Q: A glutamate sits on a helix beside a strand rich in threonine and valine, at the site where a minibinder meets its target, a DUF1652 domain-containing protein from Pseudomonas.

Target: MTHFTRGEIEALLQHNHPGFRFNCCRQLDGCYAISLRHPSQGRAPTTVVGISGEELCTAEQVESLGQELIRTYAAA

Starting binder: GFRFSPNVSVAIRDGRLPIRAGEARAHWVPERRRWVIHAASREDFRLALDALRRVRASGEVTSPRDLDILDRAIIGYESLLLQ

Co-folded model of the target and the binder:
């Protein structure tokens, strides 16, 4: 099964959530790290690591993660 | 100020414990079984990472699965600080 690249994941999240800024990078073990901030809000950025590429095989999975991250960011 | 919640093991089971370190926070997200850091600066990020290290050292996380998740999270966050 083909996994999205870090750039594709970042682009999907960014397109669906234009007010937020996402940064996605690939860790040494092949998992992803994603950070999220909102330039217009004063909340601290949210960072998560250890996301398996197998969790991000479809646009729907990427968006599900994105919404979870936004909820986590808002609750902070 | 750096603060731990005294109920880390309970919060991991119930999925809700922010660990605060100055303006930084670390907490468990049960739906994804992941640790998350909220930090606006490199120093706050390091303080939150140190909080996770102290949770690891406390012995309050006993499940092998949860220990593995915590250990991998610590390594992952350390890697991000090195960039």
């Amino acid at each position: 099964m083909t996994h999205f690249t870090r750039g594709e994941i970042e682009a999907l999240l960014q397109h669906n959530h234009p007010g937020f800024r996402f940064n996605c990078c690939r860790q040494l073990d092949g998992c992803y790290a994603i950070s999220l901030r909102h330039p217009s809000q004063g909340r601290a950025p949210t960072t998560v690591v250890g996301i398996s590429g197998e969790e991000l095989c479809t646009a729907e999975q990427v968006e599900s993660l994105g919404q979870e991250l936004i909820r986590t960011y808002a609750a902070a | 100020g750096f603060r731990f919640s005294p109920n880390v093991s309970v919060a991991i089971r119930d999925g809700r414990l922010p660990i605060r370190a100055g303006e930084a926070r670390a907490h468990w997200v049960p739906e994804r079984r992941r640790w998350v850091i909220h930090a606006a600066s490199r120093e706050d990020f390091r303080l939150a990472l140190d909080a996770l290290r102290r949770v690891r050292a406390s012995g309050e996380v006993t499940s092998p699965r949860d220990l593995d998740i915590l250990d991998r999270a610590i390594i992952g966050y350390e890697s991000l600080l090195l960039q």

How do they fit together?

A: All structures and binding effects here are computed, not measured. A binder strand runs alongside target residues Pro45 to Gly50, a binder helix covers target Thr47 and Val49, and a binder loop approaches that glutamate, Glu68.

Q: Binder Arg25 rests against target Ala76. If the binder carried R25Y, would binding get stronger?

A: No, it is predicted to weaken. Tyrosine only grazes Ala76, perhaps because a rigid ring cannot follow arginine's flexible path. A new salt bridge from binder Arg32 to target Glu68 does not compensate.

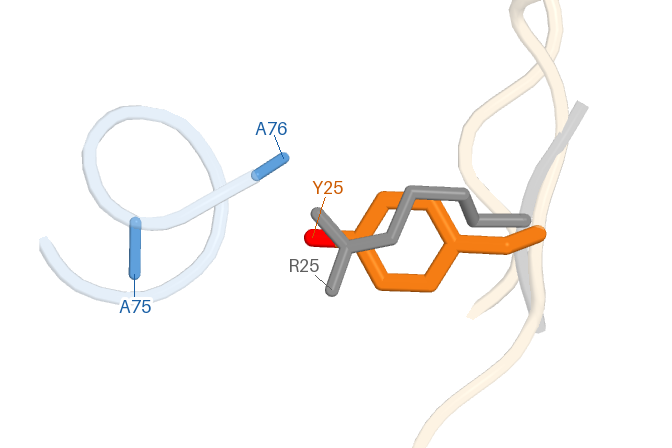
R25Y near target Ala75 and Ala76, with the old side chain gray, the new one orange and target residues blue. Each close-up shows one of several predicted models, with close polar atoms joined by dashes; the text follows the consensus of the predictions, so the two can differ.

Q: Binder Gly76, in the helix, just brushes target Gln27 and Val49. Is R25L+G76L, which also alters the Ala76 contact, stronger than the running best?

A: No, far weaker in the prediction, with no reliable placement on the target. Leucine may not fit where glycine does, but neither substitution can be blamed alone.

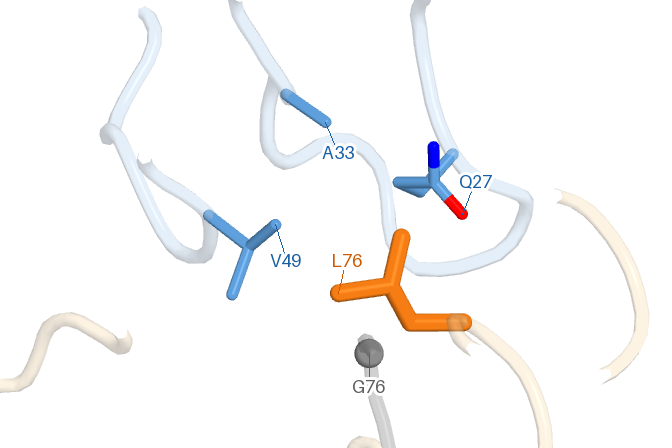
G76L near target Gln27, Ala33 and Val49.

Q: Binder His38 hydrogen-bonds to target Thr46 and lies against it, Thr72 and Ala76. Is H38S worth it?

A: Not for binding; little change is expected. Serine keeps the hydrogen bond and loses the packing, suggesting the ring is dispensable here, though loop contacts also change.

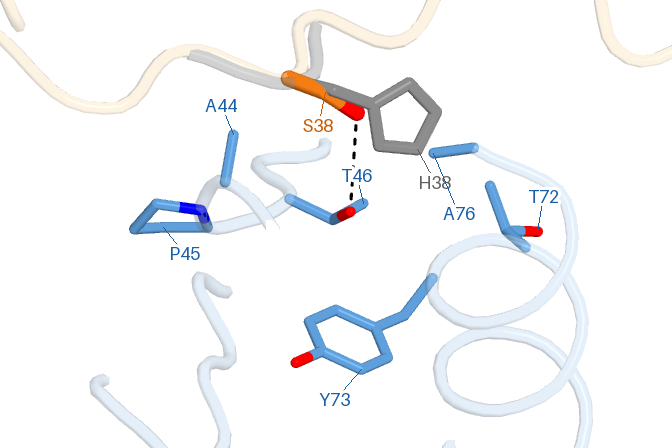
H38S near target Thr46, Thr72 and Ala76.

Q: Binder Tyr77 covers target Thr47 and Val49 and hydrogen-bonds to the Thr47 backbone. Would Y77K strengthen binding?

A: No, modelled binding weakens, and the pose becomes uncertain. Lysine probably covers these branched side chains less well than a broad ring.

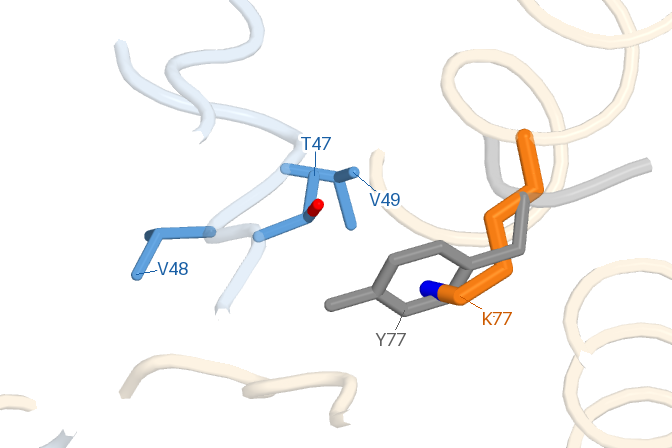
Y77K near target Thr47, Val48 and Val49.

Q: Binder Arg34 touches target Val48 and Ile51, hydrogen-bonds to the Gly50 backbone and pairs with Glu55. Is the R34G mutant stronger?

A: No, it is predicted to be weaker, without a dependable pose. Glycine removes the side chain making those contacts and may loosen the strand.

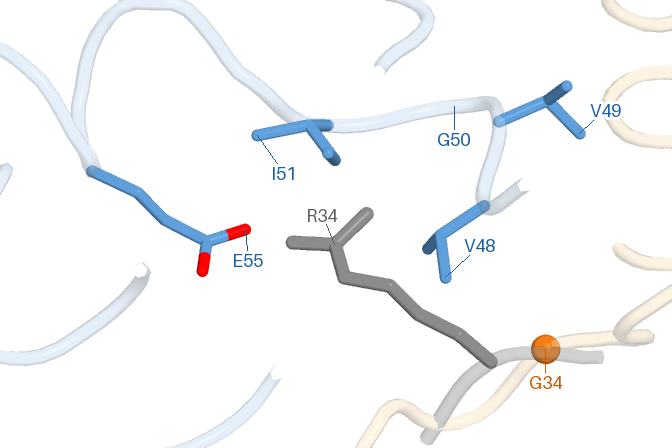
R34G near target Val48, Gly50, Ile51 and Glu55.

Q: I'm thinking about R72D, where binder Arg72 has no lasting target contact. Worth it?

A: Probably not; binding is predicted to fall, and no clear pose emerges. The contacts don't explain this, although repulsion from nearby target Asp29 is possible.

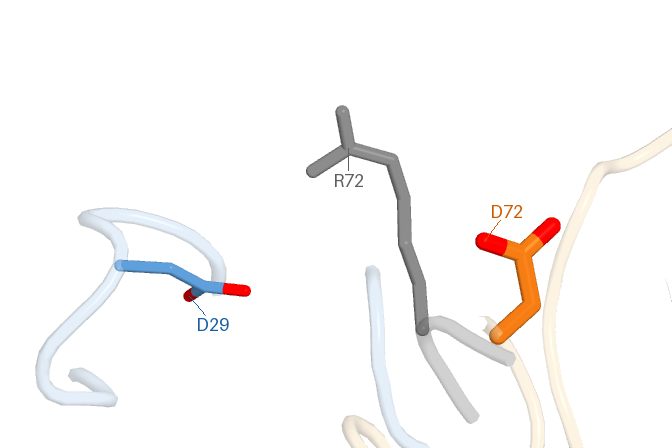
R72D near target Asp29.

Q: Binder Leu80 sits against target Ala33 and Val49. Would changing it along with the noncontacting Arg72, as R72H+L80F, strengthen binding?

A: No, computed binding weakens and the placement is unresolved. Phenylalanine may be too bulky, or losing Arg72 may be costly.

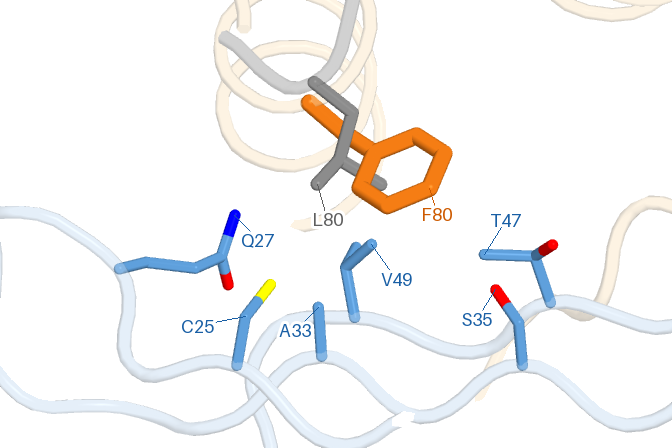
L80F near target Ala33, Thr47 and Val49.

Q: Binder Val36 touches target Val48 and Thr72, while binder Arg25 meets target Ala76. Is R25Y+V36L stronger than the running best?

A: No, weaker by prediction, with no trustworthy pose. R25Y is already unfavorable alone, so leucine's effect is unclear.

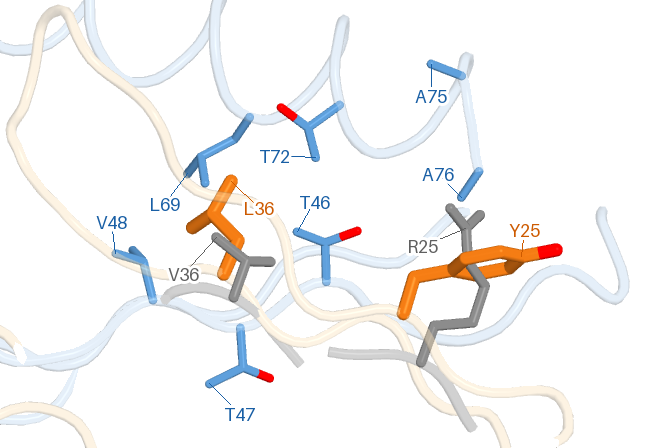
R25Y+V36L near target Val48, Thr72 and Ala76.

Q: What about R25M at that Ala76 contact? Worth it?

A: Not for binding; it is expected to stay about level. Methionine still lies against Ala76, suggesting that a flexible chain matters more here than charge.

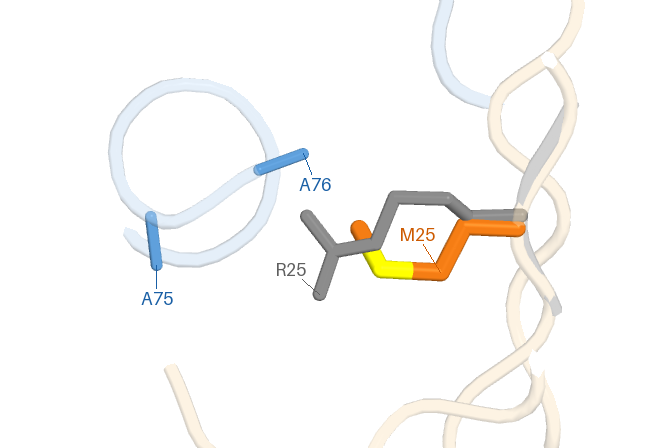
R25M near target Ala75 and Ala76.

Q: Binder Glu31 sits near the like-charged target Glu68, and binder Leu80 meets target Ala33 and Val49. Would E31Q+L80Q strengthen binding?

A: No, it is predicted to weaken, leaving the pose in doubt. A polar amide on that hydrophobic patch may outweigh any relief from repulsion, but the two effects aren't separated.

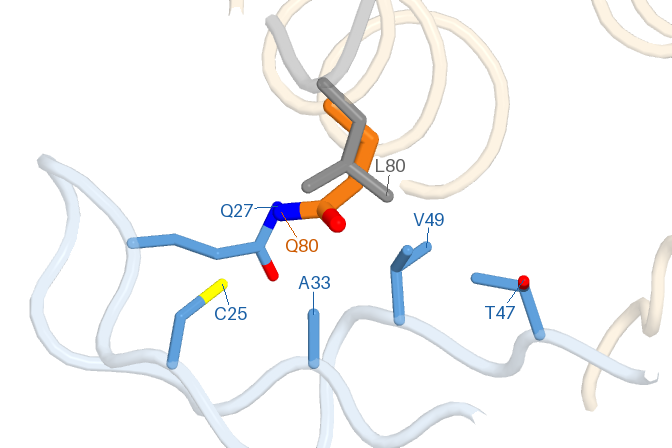
L80Q near target Ala33, Thr47 and Val49.

Q: Binder Arg32, in the loop, hydrogen-bonds to target Ser64 and leans on Leu65 and Glu68. Is the R32V mutant stronger?

A: Yes, much stronger in the prediction, and it becomes the running best. Valine loses the hydrogen bonds but keeps both packing partners, and binder Glu31 now touches Glu68. A compact hydrophobic group may settle more easily against this target helix.

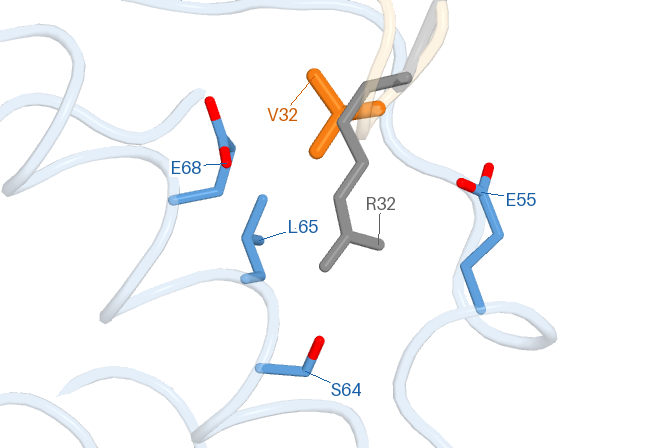
R32V near target Ser64, Leu65 and Glu68.

Q: Next door, binder Arg33 has no persistent target contact. Is adding R33E worthwhile?

A: Not for binding; no real change is expected. Glutamate finds no steady partner either, which probably explains why reversing the charge is tolerated.

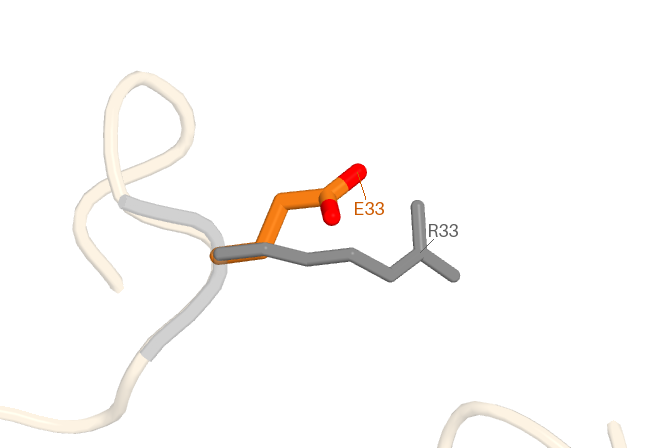
R33E, with no target residue close enough to draw.

Q: Binder Val32 touches target Leu65 and Glu68, and binder Phe45 touches target Thr47. Would V32R+F45H strengthen binding?

A: Yes, predicted binding improves, making this the running best. The binder shifts: its Arg32 and Arg34 both form salt bridges with Glu68, its Trp35 gains a backbone hydrogen bond with target Val49, and its Glu31 no longer sits by Glu68.

With Arg32 restored, only F45H differs from the start, so that substitution accounts for the gain over the starting binder. Yet His45 has no steady target contact, so it probably helps indirectly, by allowing the new pose.

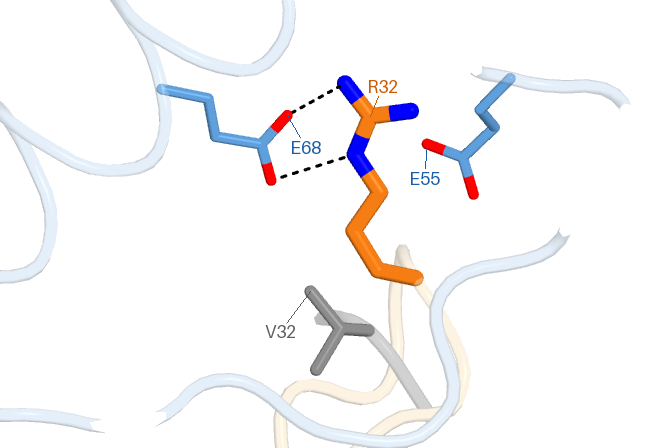
V32R near target Glu55 and Glu68, with the old binder laid onto the new pose.

Q: Binder Arg32 now pairs with target Glu68, and binder Gln83 touches target Cys25. Is R32Y+Q83V stronger than the running best?

A: No, it is computed to be far weaker, with no convincing pose. Tyrosine cannot make the salt bridge and valine has less reach than glutamine; either could contribute.

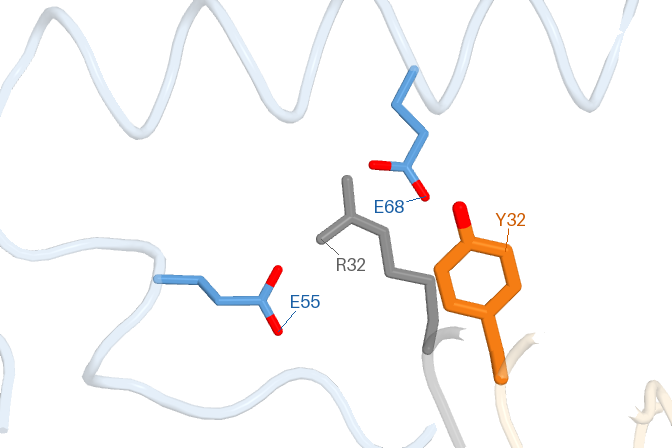
R32Y near target Glu55 and Glu68, with the mutant laid onto the earlier pose.

Q: Binder Trp35 meets target Val49 backbone to backbone. Is W35L worth it?

A: Probably, yes. A gain is predicted, and W35L is carried forward. Leucine keeps the hydrogen bond and adds packing against Val49. Binder Ile37 moves its packing from Val49 to target Thr47, and binder His38 engages target Thr46, though binder Ala39 loses some packing. The smaller side chain may let the strands fit more snugly.

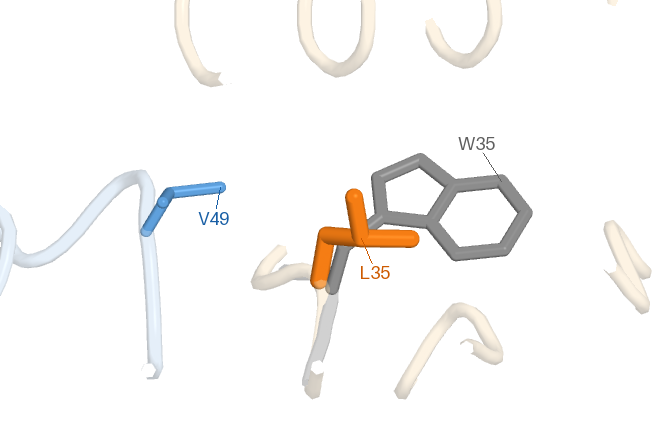
W35L beside target Val49.

Q: Binder Ala39 makes a backbone hydrogen bond with target Pro45. Would A39I strengthen binding?

A: No, a large loss is predicted. Isoleucine only skims target Ala44 and Pro45, and the bond disappears. The pose shifts, separating binder Ile37 from its packing on target Thr47, and binder Ile75 from target Leu28 and Asp29. A bulky branched residue probably doesn't fit just past the strand's end.

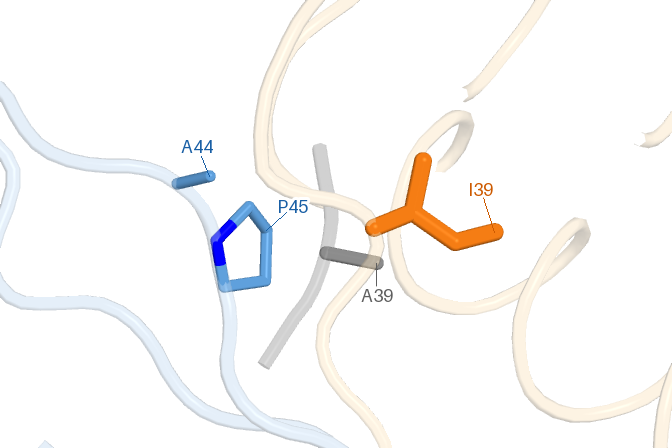
A39I near target Ala44 and Pro45.

Q: Binder Arg32 still forms its salt bridge with target Glu68. Is the R32K mutant stronger?

A: No, about equivalent by prediction, so arginine stays. Lysine hardly reaches target Glu55 or Glu68, suggesting this particular salt bridge contributes little.

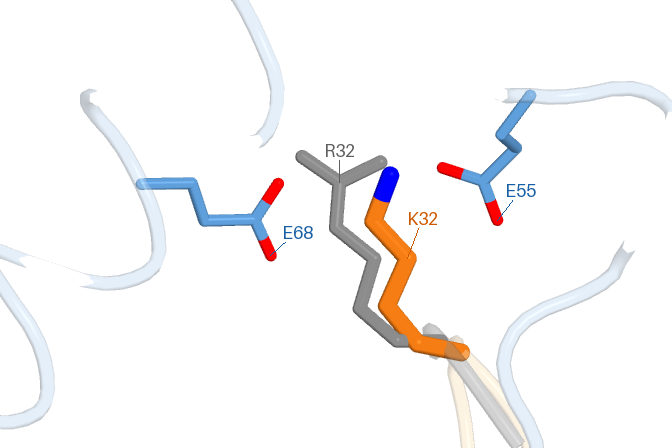
R32K near target Glu55 and Glu68.

Q: Which design comes out best overall?

A: The one carrying W35L+F45H, predicted to bind far better than the start, with a confidently modelled interface.

Final binder: GFRFSPNVSVAIRDGRLPIRAGEARAHWVPERRRLVIHAASREDHRLALDALRRVRASGEVTSPRDLDILDRAIIGYESLLLQ

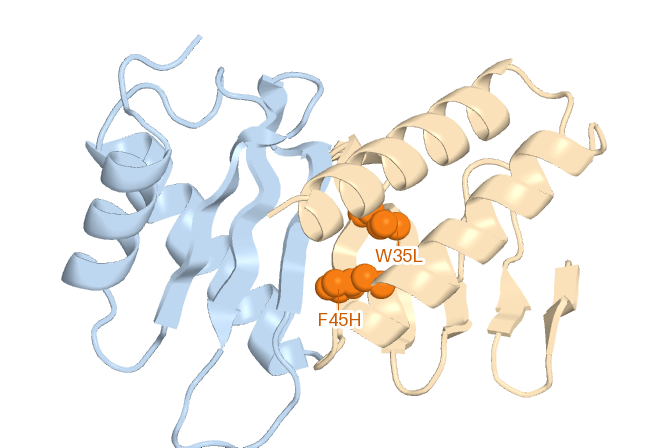
The final complex, with the target pale blue, the binder pale orange and the W35L+F45H side chains as orange spheres.

Q: So what does this target want from a binder?

A: The predictions favor backbone pairing of binder positions 35, 37 and 39 with target Val49, Thr47 and Pro45. Along that stretch they favor leucine over tryptophan at 35, a hydrogen-bonding side chain at 38 and small alanine at 39, with binder Val36 and Ile37 supplying aliphatic packing.

Around the strand, they favor binder Arg34 facing target Glu55 and Glu68, Leu80 over target Thr47 and Val49, and histidine over phenylalanine at binder position 45. The binder's helix also reaches target Gln27 to Asp29. Binder position 32 depends on the pose: valine suits the initial one, while arginine or lysine serves in the best design.

They disfavor bulk at binder position 39, glycine at 34, aspartate at 72, lysine replacing Tyr77, and tyrosine replacing a flexible chain at 25.